The target was a phage tail protein from Comamonadaceae.

Target sequence: MACASQTIRVSTVVFNGINHTPVNKTALIKLGGEVASDGVTDNKGRWFGTTTVEPAEIEFEFPLTVDFNPDNYRGQCGDLMFLTVEGMSYLSTNAQLSAGIEVKDSEGKVKLTFKGDAAVVY

Starting minibinder sequence: SLRRIRRVRQLILEYAREFDLSREDAAIAVMTVVAALVRAGLPLEREENFQLLKREGAVKAREIKREKERAANN

A model of the two together, with the target as the first chain:
Amino acid sequence: MACASQTIRVSTVVFNGINHTPVNKTALIKLGGEVASDGVTDNKGRWFGTTTVEPAEIEFEFPLTVDFNPDNYRGQCGDLMFLTVEGMSYLSTNAQLSAGIEVKDSEGKVKLTFKGDAAVVY
Amino acid sequence: SLRRIRRVRQLILEYAREFDLSREDAAIAVMTVVAALVRAGLPLEREENFQLLKREGAVKAREIKREKERAANN
Repeated sequence: MACASQTIRVSTVVFNGINHTPVNKTALIKLGGEVASDGVTDNKGRWFGTTTVEPAEIEFEFPLTVDFNPDNYRGQCGDLMFLTVEGMSYLSTNAQLSAGIEVKDSEGKVKLTFKGDAAVVY
Repeated sequence: SLRRIRRVRQLILEYAREFDLSREDAAIAVMTVVAALVRAGLPLEREENFQLLKREGAVKAREIKREKERAANN
């Protein structure tokens, strides 16, 4: 059973072959997967949880440039890869935007938020 | 499984050396093919699928190396 979220040192995020170098400390991946939820307790105090599957949830910010094209993300379904400084790779397939694209003009940044299949470690 | 993870990471390191790429660029090459195999339902635990990863990963690594060399020459 996997934890639902964690903070990692991310060097690169790739969505559908588009590489992003995230703004420091903005990348977050919630791995998803099986969790125990909505349990019942018997008369001996034993908890019996129901196993559910949660999606991966991913967000990160990167610098806004003139090359930014929101159509690369809107309506797209694809692979999202997190490459870490530590050499681990996380893959979430069938990822798609789960919130509107946020352009933070005053900070020169774009924020993307995705949901996809539970992440697998490589 | 730990064997799958170890094999993929070893391949990344091997391709970084072979194609004179950063570990990150080698990881992009290998993991791009891993993603395609996952979408196709081809588990890497089967040797034939891992061999496919090696062949297509090498193609992708060469492609990334050529792109990096073109950028360096501009």

Every structure and binding outcome here was predicted, and none was measured.

The first step made three replacements in the binder, R9A in helix 1 and M31Q and A35S in helix 2, and predicted affinity fell sharply. R9 had hydrogen-bonded to the backbone of target Y122, M31 had rested on target M81, S89 and Y122, and A35 on target D79 and L91. The variant could not be placed reliably. Polar side chains may have suited this largely hydrophobic patch poorly, but no single replacement could be blamed. The starting design remained the reference, the best so far.

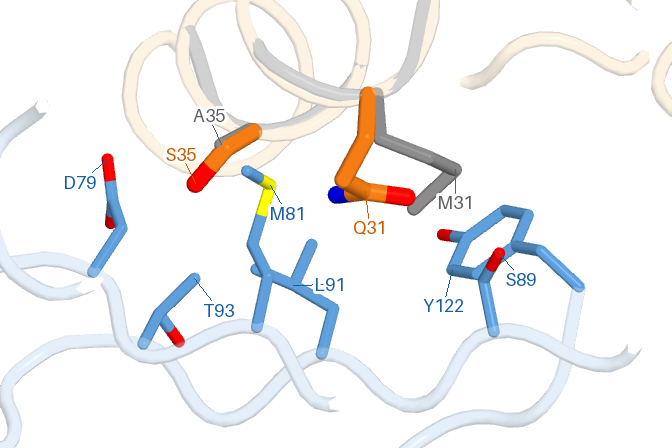
M31Q and A35S laid onto the earlier design's pose near target D79, M81, L91 and Y122, with old side chains gray, new ones orange and target residues blue. The close-ups each come from a single predicted structure, whose polar contacts are dashed; a bond that most other predictions lack is treated as absent in the text.

V34I, in helix 2, was predicted to strengthen binding and became the reference. Both side chains lay against target Y122, and isoleucine's extra carbon may have fitted the ring more snugly. The gain came even though binder R9 lost its contacts with Y122 and binder V38 parted from target T93.

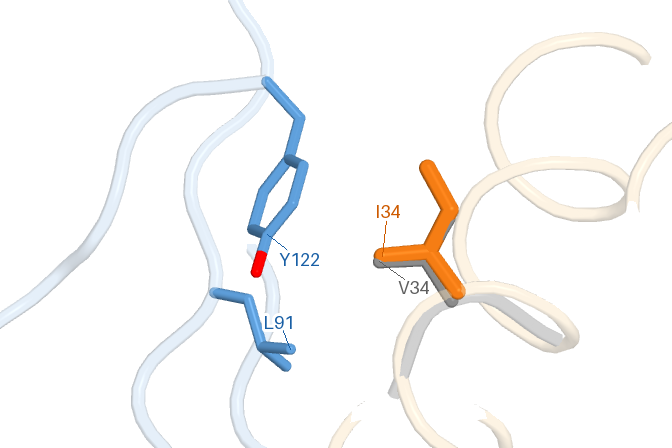
V34I beside target L91 and Y122.

With A35N, the design was predicted to bind far worse. Alanine had sat against target D79 and L91, whereas asparagine left no dependable model of the complex. A larger, polar side chain was probably hard to accommodate there.

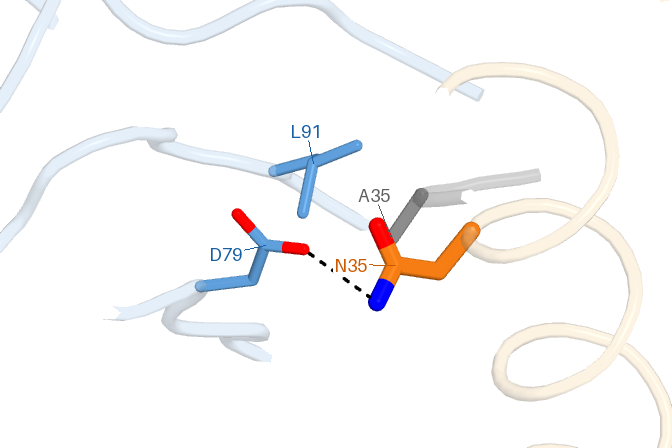
A35N with target D79 and L91.

I5K, in helix 1, lowered predicted affinity. Lysine touched target V121 and Y122 just as isoleucine had, but a flexible, charged chain may have covered them less well. Elsewhere, binder E24 gained a hydrogen bond to target T12, and binder A27 lost contact with target L83.

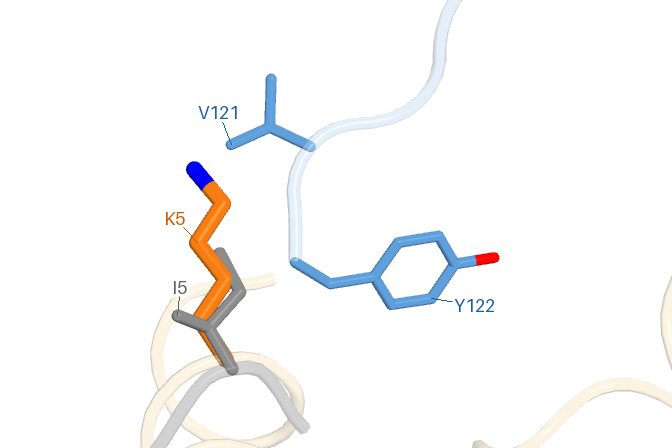
I5K next to target V121 and Y122.

Next came R9N, which was predicted to weaken binding. In the reference, the long arginine lay against target M88. The shorter asparagine only grazed target G87, suggesting that it lacked the necessary reach.

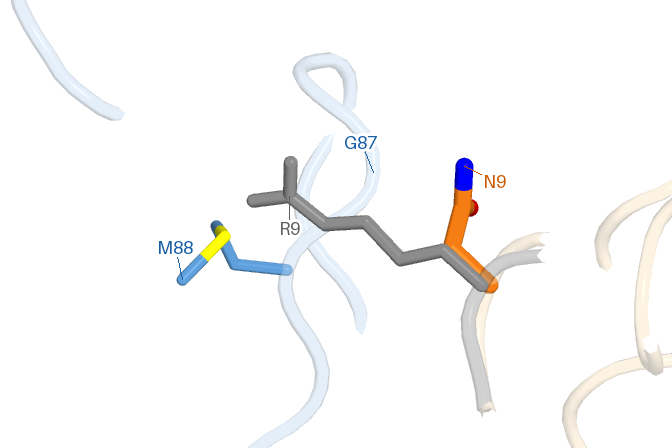
R9N near target G87 and M88.

The I5M variant was predicted to bind worse. Methionine kept the contacts with target V121 and Y122, so these did not explain the drop. Together with I5K, it hinted that the position preferred a stiffer hydrophobic side chain.

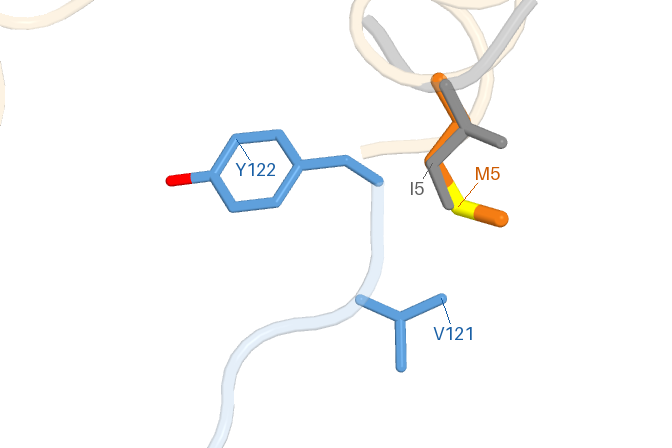
I5M beside target V121 and Y122.

E24L, in helix 2, reduced predicted affinity. Leucine met target L83 as glutamate had, while binder A27 lost its contact with that residue. The more hydrophobic side chain thus found no new partner, and may have nudged the helix out of place.

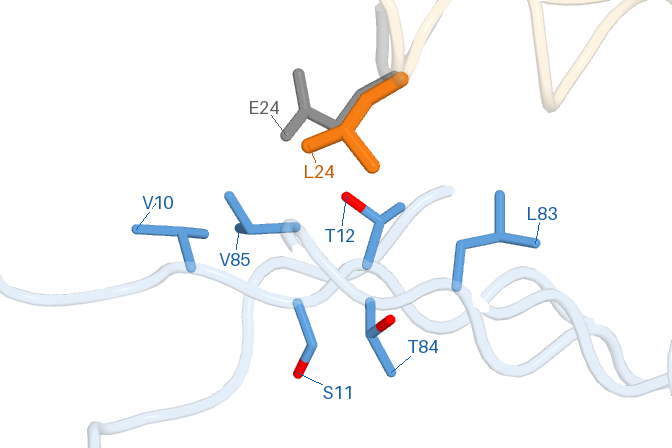
E24L among target S11, T12, L83 and V85.

One step combined R9K, I34L and V38P, and predicted affinity dropped steeply. The original residues had touched target M88, Y122 and L91, respectively, but the variant had no trustworthy bound arrangement. Proline was a plausible culprit because it interrupts a helix's backbone hydrogen bonds, though it was not tested alone.

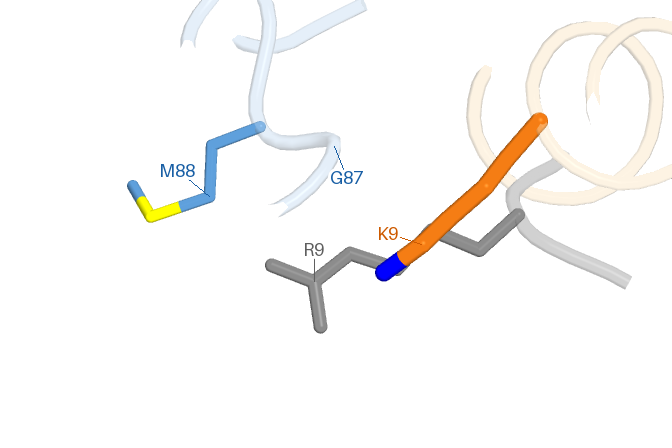
R9K with target G87 and M88.

V38D was predicted to weaken binding greatly. Valine had covered target L91, while aspartate merely brushed target T93. Binder I5, A27 and L44 lost contacts with target V121, L83 and Y122, respectively, although binder R9 returned to Y122 and binder R23 reached target G87. A negative charge beside a leucine may have unsettled the whole interface.

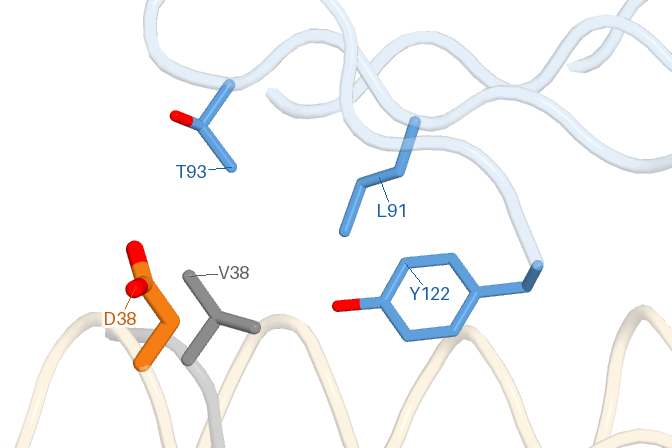
V38D near target L91, T93 and Y122.

I12K, in helix 1, raised predicted affinity and joined V34I in the reference. Isoleucine had hardly reached target S89. Lysine hydrogen-bonded to it and to the backbones of target G87 and Y122. Its terminal amino group can donate to several oxygens at once, which likely suited this site. Binder E24 also gained a hydrogen bond to target T12, and binder I28 took over from A27 against target L83.

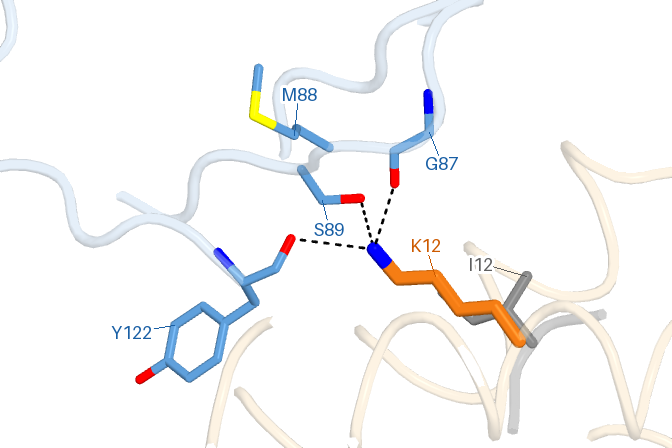
I12K among target G87, M88, S89 and Y122.

A design carrying I5F, L37F and R39H was predicted to bind better, and all three entered the reference. F5 kept target V121 and Y122 and added M88, as a broad, rigid ring might. In helix 2, position 37 made no lasting target contact before or after, while H39 exchanged arginine's salt bridge with target D79 for a hydrogen bond and also leaned on target T93. Binder M31 gained target L91 as V38 drew away from it, and binder E24 lost its bond to target T12. The credit could not be divided among the replacements.

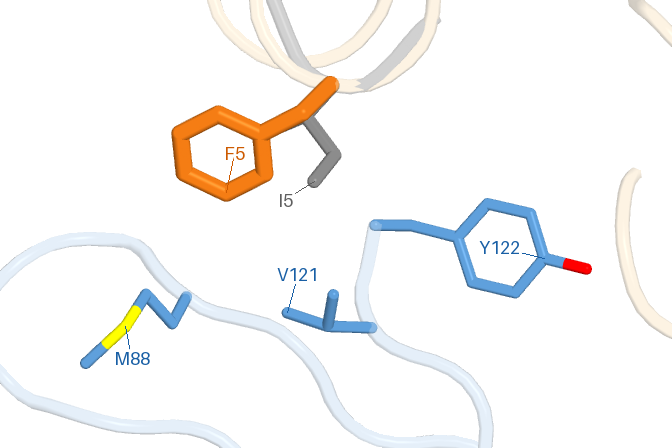
I5F beside target M88, V121 and Y122.

R66E, in helix 3, left predicted affinity about the same and was not kept. Neither residue made steady contact with the target, which probably explained why reversing the charge mattered so little.

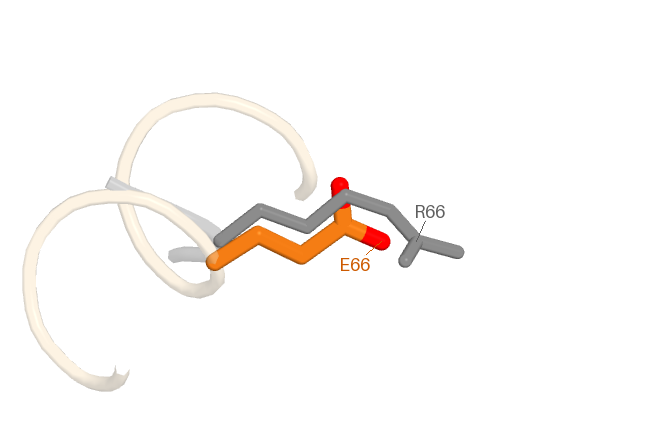
R66E, with no target residue close enough to be drawn.

Together, R23M, V38E and H39S in helix 2 were predicted to weaken binding severely. Position 23 only skimmed the target near V85 in either form. E38 hydrogen-bonded to target Y122, where valine had lightly touched L91, T93 and Y122. S39 gave up histidine's hold on target D79 and T93. That loss may have contributed, as may the acid at position 38, echoing V38D.

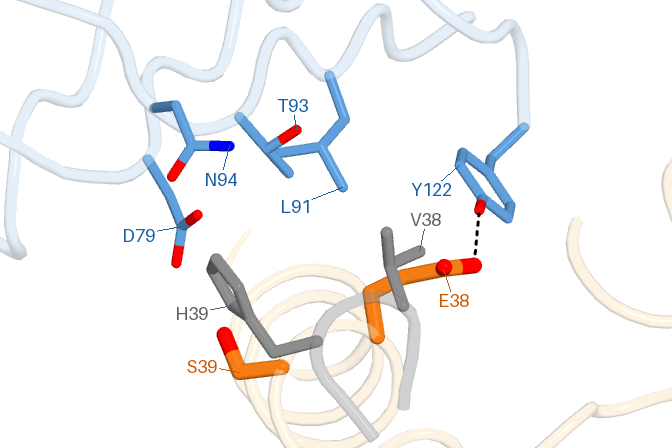
V38E and H39S near target D79, L91, T93 and Y122.

With V8A in helix 1, predicted affinity fell. Alanine still touched target Y122, but presumably covered less of the tyrosine than valine's branched side chain had.

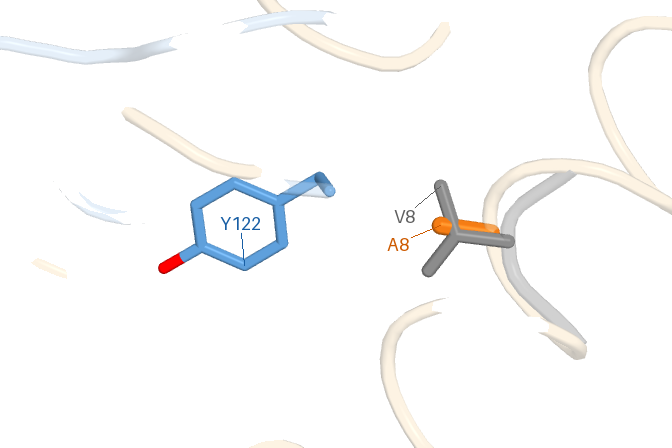
V8A next to target Y122.

The combination of E24F, A27L and A35L was predicted to bind much worse. Position 24 shifted from target S11 to T12. L27 pressed on target L83 and G87, where alanine had made only glancing contacts, and L35 kept target D79 and L91. Binder V38 regained L91, but binder M31 lost it, and binder I28 lost target V14 and L83. The added bulk may have propped helix 2 away from its earlier seat.

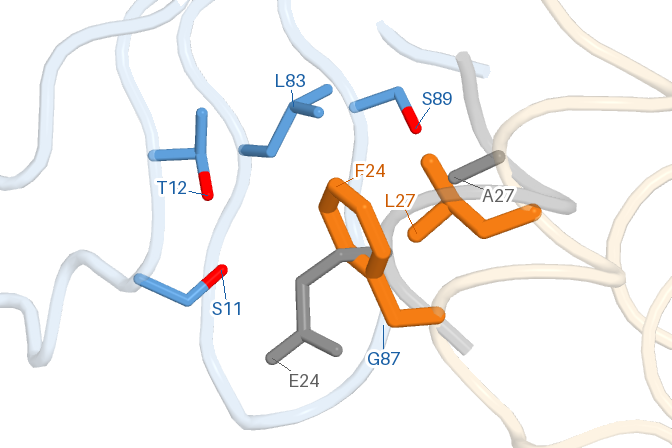
E24F and A27L with target S11, T12, L83 and G87.

L13K, in helix 1, made no appreciable difference to predicted binding, so the reference stood. Although next door to binder K12, this position engaged the target steadily with neither leucine nor lysine.

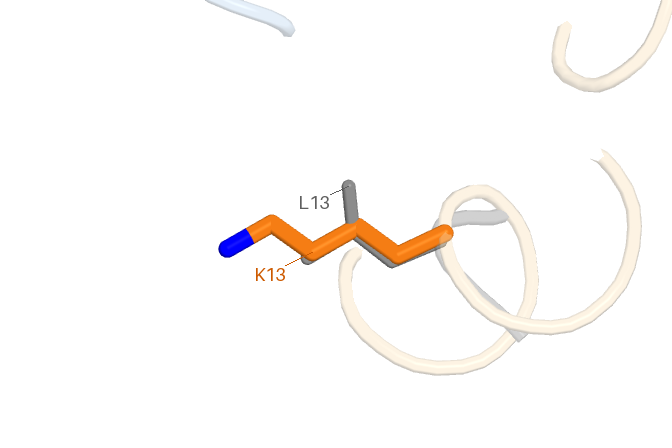
L13K, with no target residue near enough to show.

K12Q brought a large fall in predicted affinity. Lysine's hydrogen bonds to target G87, S89 and Y122 gave way to faint contact with G87 and S89, and binder M31 lost target L91. Glutamine is polar but shorter and neutral, so the site appeared to need lysine's reach, its charge or both.

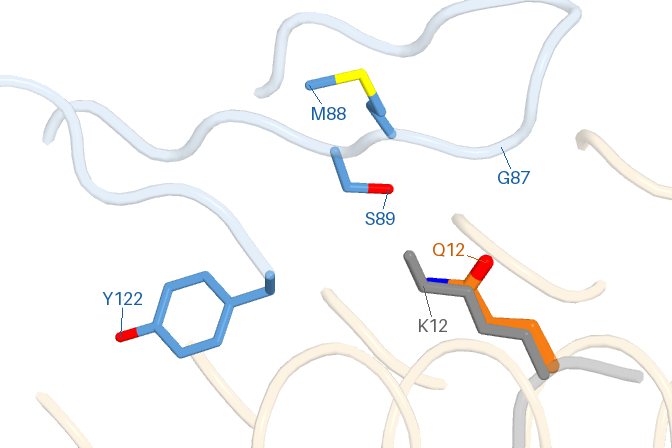
K12Q among target G87, M88, S89 and Y122.

The best design overall carried I5F, I12K, V34I, L37F and R39H. It was predicted to bind far better than the start, with a confidently modelled interface.

Final sequence: SLRRFRRVRQLKLEYAREFDLSREDAAIAVMTVIAAFVHAGLPLEREENFQLLKREGAVKAREIKREKERAANN

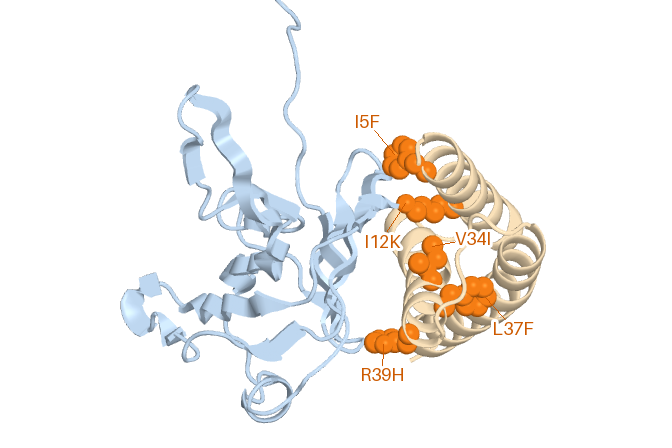
The whole final complex, with the target pale blue, the binder pale orange and side chains that differ from the start as orange spheres.

The predictions favored a binder that surrounded target Y122 with hydrophobic side chains: F5, V8, M31, I34 and the loop residue L44. Binder R4 joined them and hydrogen-bonded to the backbone of target V121. The clearest polar preference was for lysine at binder position 12, linking target S89 with the backbones of G87 and Y122. Along helix 2, the favored design set hydrophobic I28 on target V14 and L83, M31 across target M81 and L91, and a small alanine at position 35 against target D79 and L91. H39 supplied a polar partner for D79, though it and F5 were supported only as part of a combined step.

The predictions argued against flexible side chains at binder position 5, shorter ones at 8 or 9, glutamine at 12, leucine at 24, larger or polar residues at 35 and acids at 38. Changing charges away from the interface, at 13 or 66, offered no predicted benefit.